Designing a minibinder for a gluconate 2-dehydrogenase subunit 3 family protein

The binder covers a helical surface bearing two tryptophans, an isoleucine and an arginine, bordered by loops. This surface belongs to a gluconate 2-dehydrogenase subunit 3 family protein from Acidobacteriota, possibly one domain of it.

Target: MKRRDLLKLGASVATTPALGIAQEHNHAAAGTAKPAAEWTPELFDDHQNQTVIALVDLIIPATDTPGAKAALVNRHMDHILGAAPEDEKTSFREGLWWVDGYAIRKPGKPFASCTAAEQTAILKTLDAGTDPDTGRGHKFFQTLKGMTSRIYYATEIGFNELNKGGRVPPTFGCQHPEHA

Starting binder, 68 residues: MLLDDVEDINIIDADSFSIFVFKSKGEPFMVVVDDDGIEYYDYNKGSQTSDDDTEFVKELIELYEKFQ

All structures and outcomes here come from computation, not laboratory measurement. Each design is compared with the working design, the best so far. Mutations are in the binder, and the residues they touch are the target's. Because mutations come in groups, explanations are inferences.

1. What does Leu3Glu/Asp8Leu/Asp36Glu/Tyr41Asn do? Tyr41, on the fourth strand, lies against Ile104 and Pro110; the others contribute little contact. Prediction: The design ranks far lower, with no reliable placement on the target. Small, polar asparagine probably cannot cover that nonpolar patch.

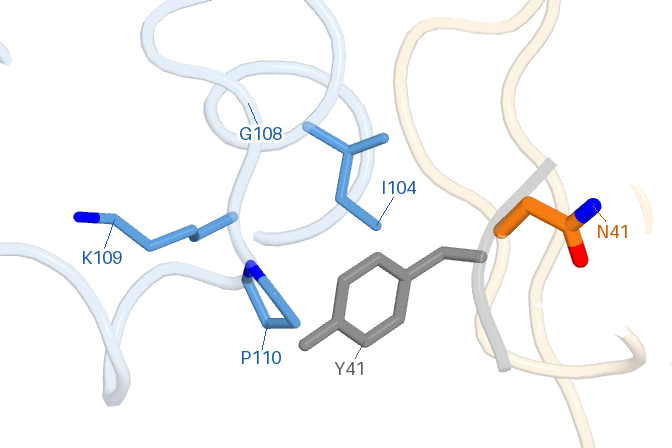
Tyr41Asn overlaid on the earlier pose near Ile104 and Pro110, with the old side chain gray, the new orange and target residues blue. Only one of the repeated predictions is pictured each time, with dashes for its possible hydrogen bonds; the discussion ignores those that don't recur across predictions.

2. How does Val32Ala/Asp34Glu/Leu63Phe/Phe67Glu fare? On the third strand, Val32 touches Gly101, Ile104 and Arg105, while Asp34 forms a salt bridge with Arg105. Prediction: Binding is predicted to be weaker. Glu34 keeps the bridge, but Ala32 misses Ile104, suggesting a loss of hydrophobic packing.

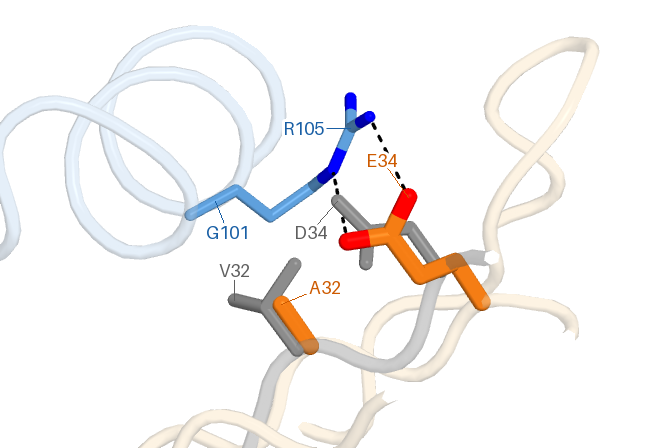
Val32Ala/Asp34Glu beside Gly101 and Arg105, with the old binder overlaid on the new pose.

3. What follows from Ile12Gln/Ser16Tyr/Met30Asn/Tyr41His? Ile12 meets Glu94 and Trp97, Ser16 meets Asp133, Met30 spans Trp97, Asp100 and Ile104, and Tyr41 covers Ile104 and Pro110. Prediction: It ranks much lower and finds no dependable binding position. Making positions 12, 30 and 41 more polar plausibly strips away hydrophobic contact.

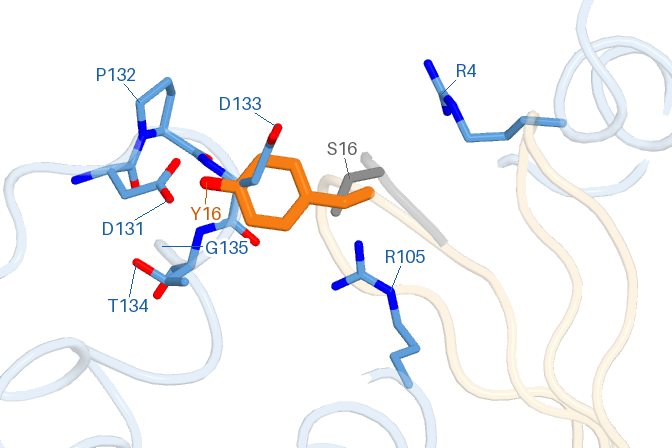
Ser16Tyr overlaid on the earlier pose near Arg105 and Asp133.

4. What about Ser16Pro/Val21Ala/Lys23Phe/Pro28Ser? Ser16 sits in a loop beside Asp133, and Val21, on the second strand, touches Trp97. Prediction: Predicted affinity is about unchanged, and the starting binder remains the working design. Pro16 and Ala21 keep those partners, which may explain the tolerance, while Phe23 reaches Asn26.

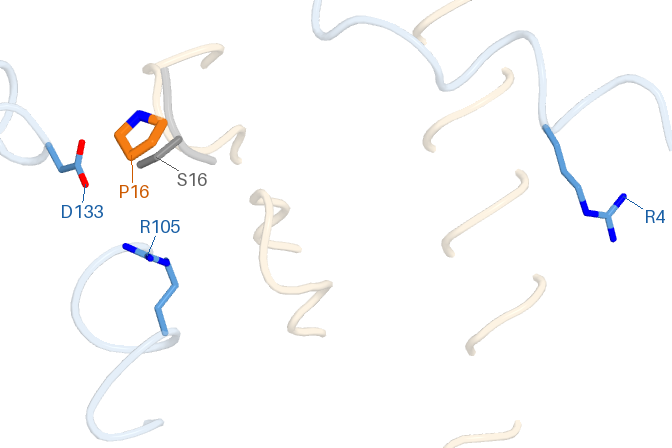
Ser16Pro with Arg4, Arg105 and Asp133.

5. Where does Asp8Tyr/Tyr41Trp/Leu63Ser/Phe67Met lead? Of these positions, only Tyr41 has substantial contacts, with Ile104 and Pro110. Prediction: The design is predicted to bind far more weakly. Trp41 keeps both and adds Lys109, so the contacts do not explain the drop. Losing hydrophobic residues from the binder's helix might unsettle its fold.

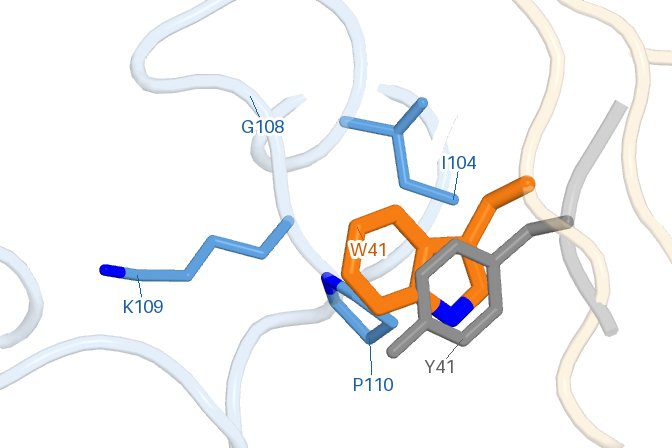
Tyr41Trp with Ile104, Lys109 and Pro110.

6. How does Ile9Met/Ile12Leu/Pro28Gln/Gln48Leu compare? Ile12, on the first strand, touches Glu94 and Trp97, and Gln48 touches Gly108. Prediction: It ranks higher and becomes the working design, carrying all four mutations forward. Leu12 additionally reaches Trp98 and Arg136, and the repositioned binder's Asp15 hydrogen-bonds through its backbone to Asp133. Leucine's different branching may suit the tryptophan pair.

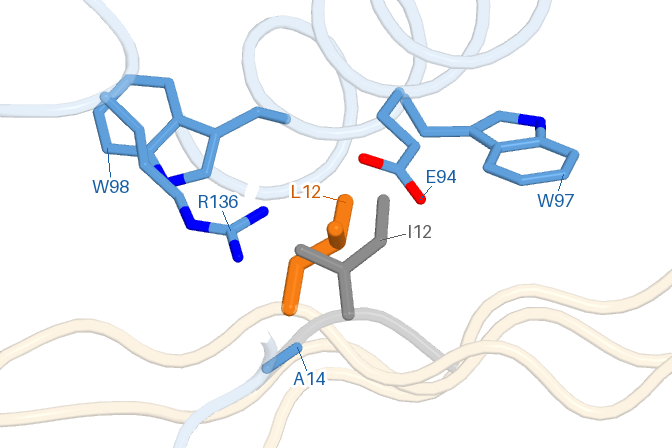
Ile12Leu among Glu94, Trp97, Trp98 and Arg136.

7. What happens with Leu12Tyr/Phe17Val/Val21Ile/Ile61Lys? Leu12 touches both tryptophans, and Val21 touches Trp97. Phe17 lies against Trp98, Tyr102, Arg105 and Asp133, and Ile61 against Leu6 and Leu7. Prediction: The ranking is far lower, and the model cannot place the binder with confidence. Tyrosine may crowd the tryptophans, or lysine may disturb the helix's nonpolar face.

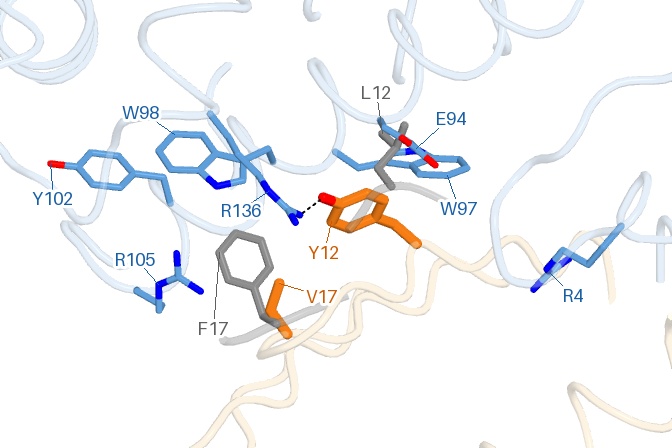
Leu12Tyr/Phe17Val near Trp97, Trp98, Tyr102 and Arg105.

8. What comes of Leu12Phe/Val21Ile/Val57Thr/Leu60Tyr? Leu12 and Val21 share Trp97, while the helix's Val57 touches Arg3, Leu6 and Leu7. Prediction: Predicted affinity is much lower. Phe12 loses Trp97, Thr57 loses its partners, and the binder's Asp15 leaves Asp133. An aromatic ring at position 12 may be too bulky.

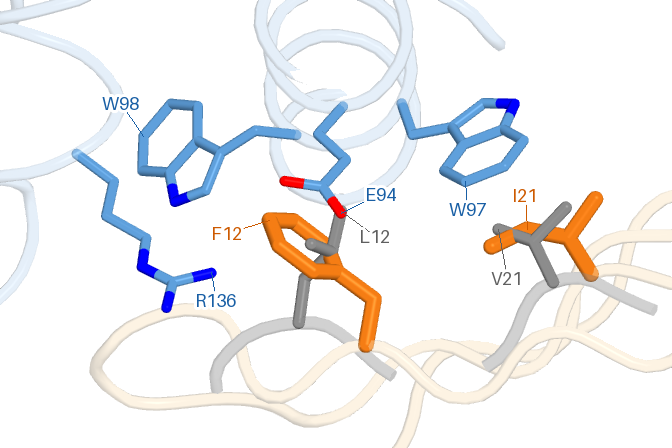
Leu12Phe/Val21Ile beside Glu94, Trp97, Trp98 and Arg136.

9. What is the effect of Asp34Glu/Leu60Met/Ile61Val/Glu65Lys? Asp34 pairs with Arg105, Ile61 touches Leu6 and Leu7, and Glu65 touches Gly10. Prediction: This design ranks lower. The salt bridge survives, but Val61 and Lys65 lose contact and the binder's Leu12 slips off Arg136. The longer acid apparently cannot offset those losses.

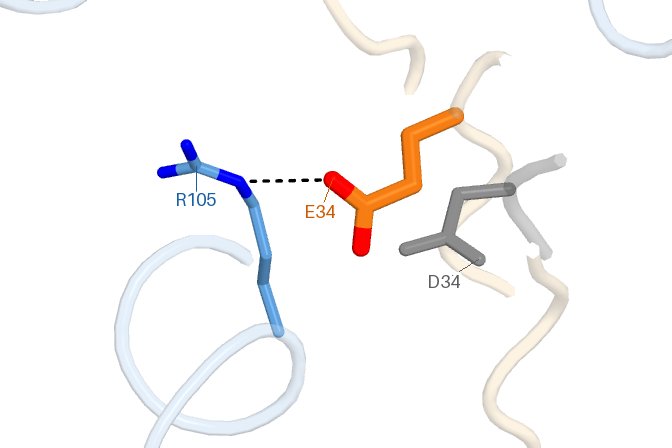
Asp34Glu beside Arg105.

10. And Asp15Leu/Ile38Thr/Tyr43Asn/Gln68Asn? In the binder's loops, Asp15 touches Pro132 and sits near the like-charged Asp133, while Tyr43 touches His47 and hydrogen-bonds to Asp100. Prediction: Weaker binding is predicted. Leu15 removes the charge repulsion and keeps the backbone hydrogen bond to Asp133, but Asn43 loses both partners, probably because it is too short.

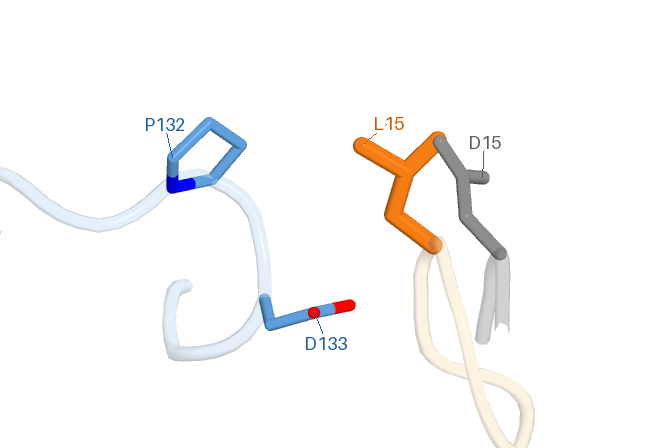
Asp15Leu near Pro132 and Asp133, with the old binder overlaid on the new pose.

11. How does Asp15Asn/Phe17Asp/Ile38Asn/Tyr64Phe perform? Asp15 adjoins Pro132 and Asp133, Phe17 covers Trp98, Tyr102 and Arg105, and Tyr64 touches Gly10. Prediction: It ranks far lower. Asp17 gains a salt bridge to Arg105 but leaves the aromatic residues, and Asn15 loses Pro132. A charge may be a poor substitute for nonpolar contact at position 17.

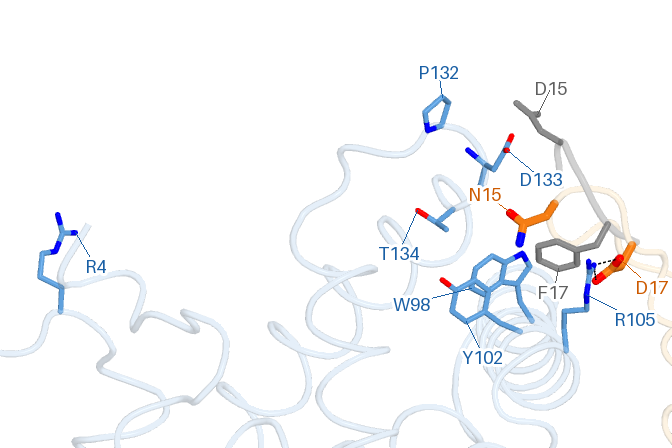
Asp15Asn/Phe17Asp near Trp98, Arg105, Pro132 and Asp133.

12. What does Leu12Ala/Phe17Tyr/Asp35Thr/Glu39Leu bring? Leu12 and Phe17 share Trp98, Asp35 touches Lys2, and Glu39 touches Ile104. Prediction: Binding is predicted to be far weaker. Ala12 retains only Trp97 and Tyr17 only Arg105, though Leu39 adds Arg105. Alanine is probably too small to make up the contact with Trp98.

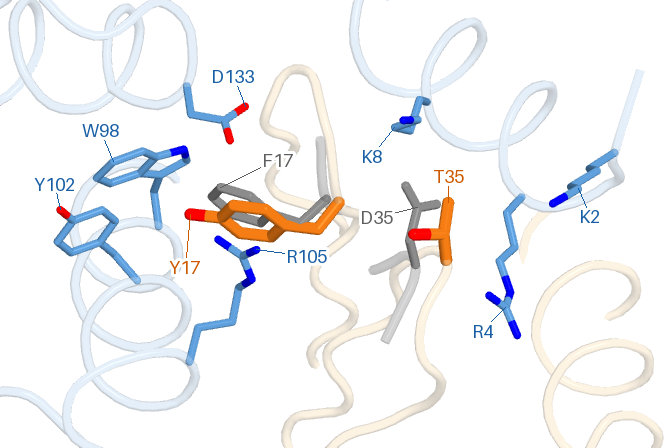
Phe17Tyr/Asp35Thr with Lys2, Trp98, Tyr102 and Arg105.

13. What results from Ile11Leu/Phe17Val/Glu39Arg/Gly46Glu? Phe17 touches Trp98, Tyr102, Arg105 and Asp133, and Glu39, on the fourth strand, touches Ile104. Prediction: It is predicted to bind more tightly and becomes the working design, with all four mutations kept. Val17 and Arg39 both rest against Arg105. As the binder moves, its Asp15 hydrogen-bonds to Trp98 and the backbone of Gly135 and Arg136. Compact valine may make room for this, though it did not rescue design 7.

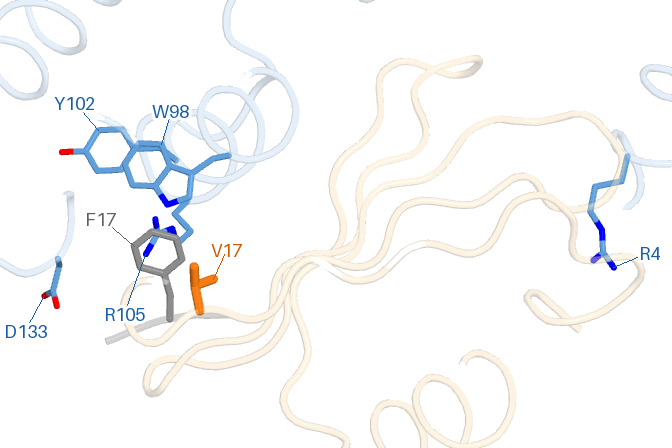
Phe17Val near Trp98, Tyr102, Arg105 and Asp133.

14. What about Asp15Leu/Val32Ala/Arg39Tyr/Leu48Met? Asp15 bonds to Trp98, Gly135 and Arg136, Val32 spans Gly101, Ile104 and Arg105, Arg39 touches Arg105, and Leu48 touches Gly108. Prediction: The design ranks much lower, with no trustworthy modelled complex. Leucine's side chain cannot accept hydrogen bonds, and alanine probably gives up Ile104 again.

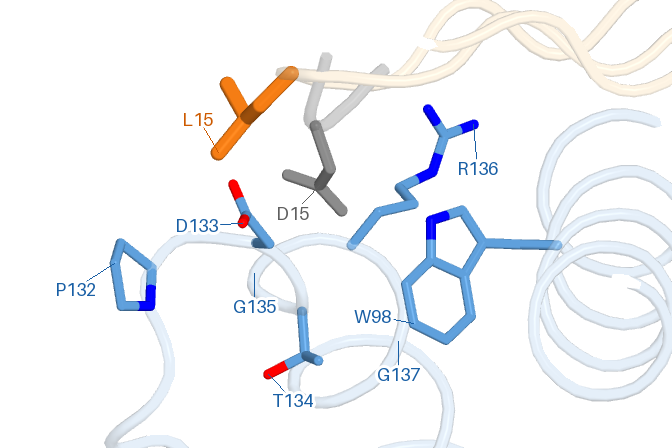
Asp15Leu overlaid on the earlier pose near Trp98, Gly135 and Arg136.

15. How does Ser16Arg/Val21Ala/Arg39Glu/Tyr43Leu do? Ser16 grazes Asp133, Val21 touches Trp97, and Arg39 touches Arg105. Tyr43 meets His47 and Pro110 and hydrogen-bonds to Asp100. Prediction: Predicted affinity is far lower. Glu39 returns to Ile104, and Leu43 keeps His47 and Pro110 but loses the hydrogen bond, suggesting that tyrosine's hydroxyl matters.

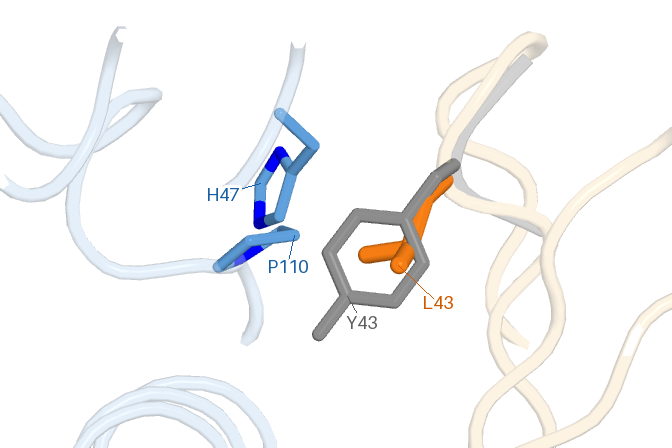
Tyr43Leu beside His47 and Pro110, with the old binder overlaid on the new pose.

The best overall is design 13, which includes the mutations of design 6. It ranks far higher than the starting binder, and its interface is predicted with confidence.

Final binder: MLLDDVEDMNLLDADSVSIFVFKSKGEQFMVVVDDDGIRYYDYNKESLTSDDDTEFVKELIELYEKFQ

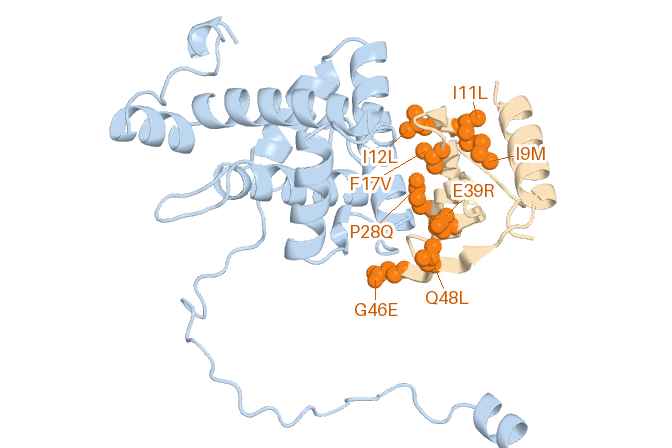
The final complex, with the target pale blue, the binder pale orange and side chains that differ from the start as orange spheres.

The predictions favor medium-sized nonpolar side chains along the target's helix: binder Leu12 at Trp98, Val21 and Met30 at Trp97, Val32 at Ile104, and Val17 at Arg105. Binder Arg39 also lies against Arg105, and Leu48 against Gly108. At the edges, they favor binder Asp15 accepting hydrogen bonds from Trp98 and the backbone around Gly135, Tyr41 covering Ile104 and Pro110, and Tyr43 bonding to Asp100.

Although no mutation is tested alone, the predictions argue against aromatic, polar or tiny residues at binder position 12, aspartate or tyrosine at 17, alanine at 32, and replacing Asp15, Tyr41 or Tyr43.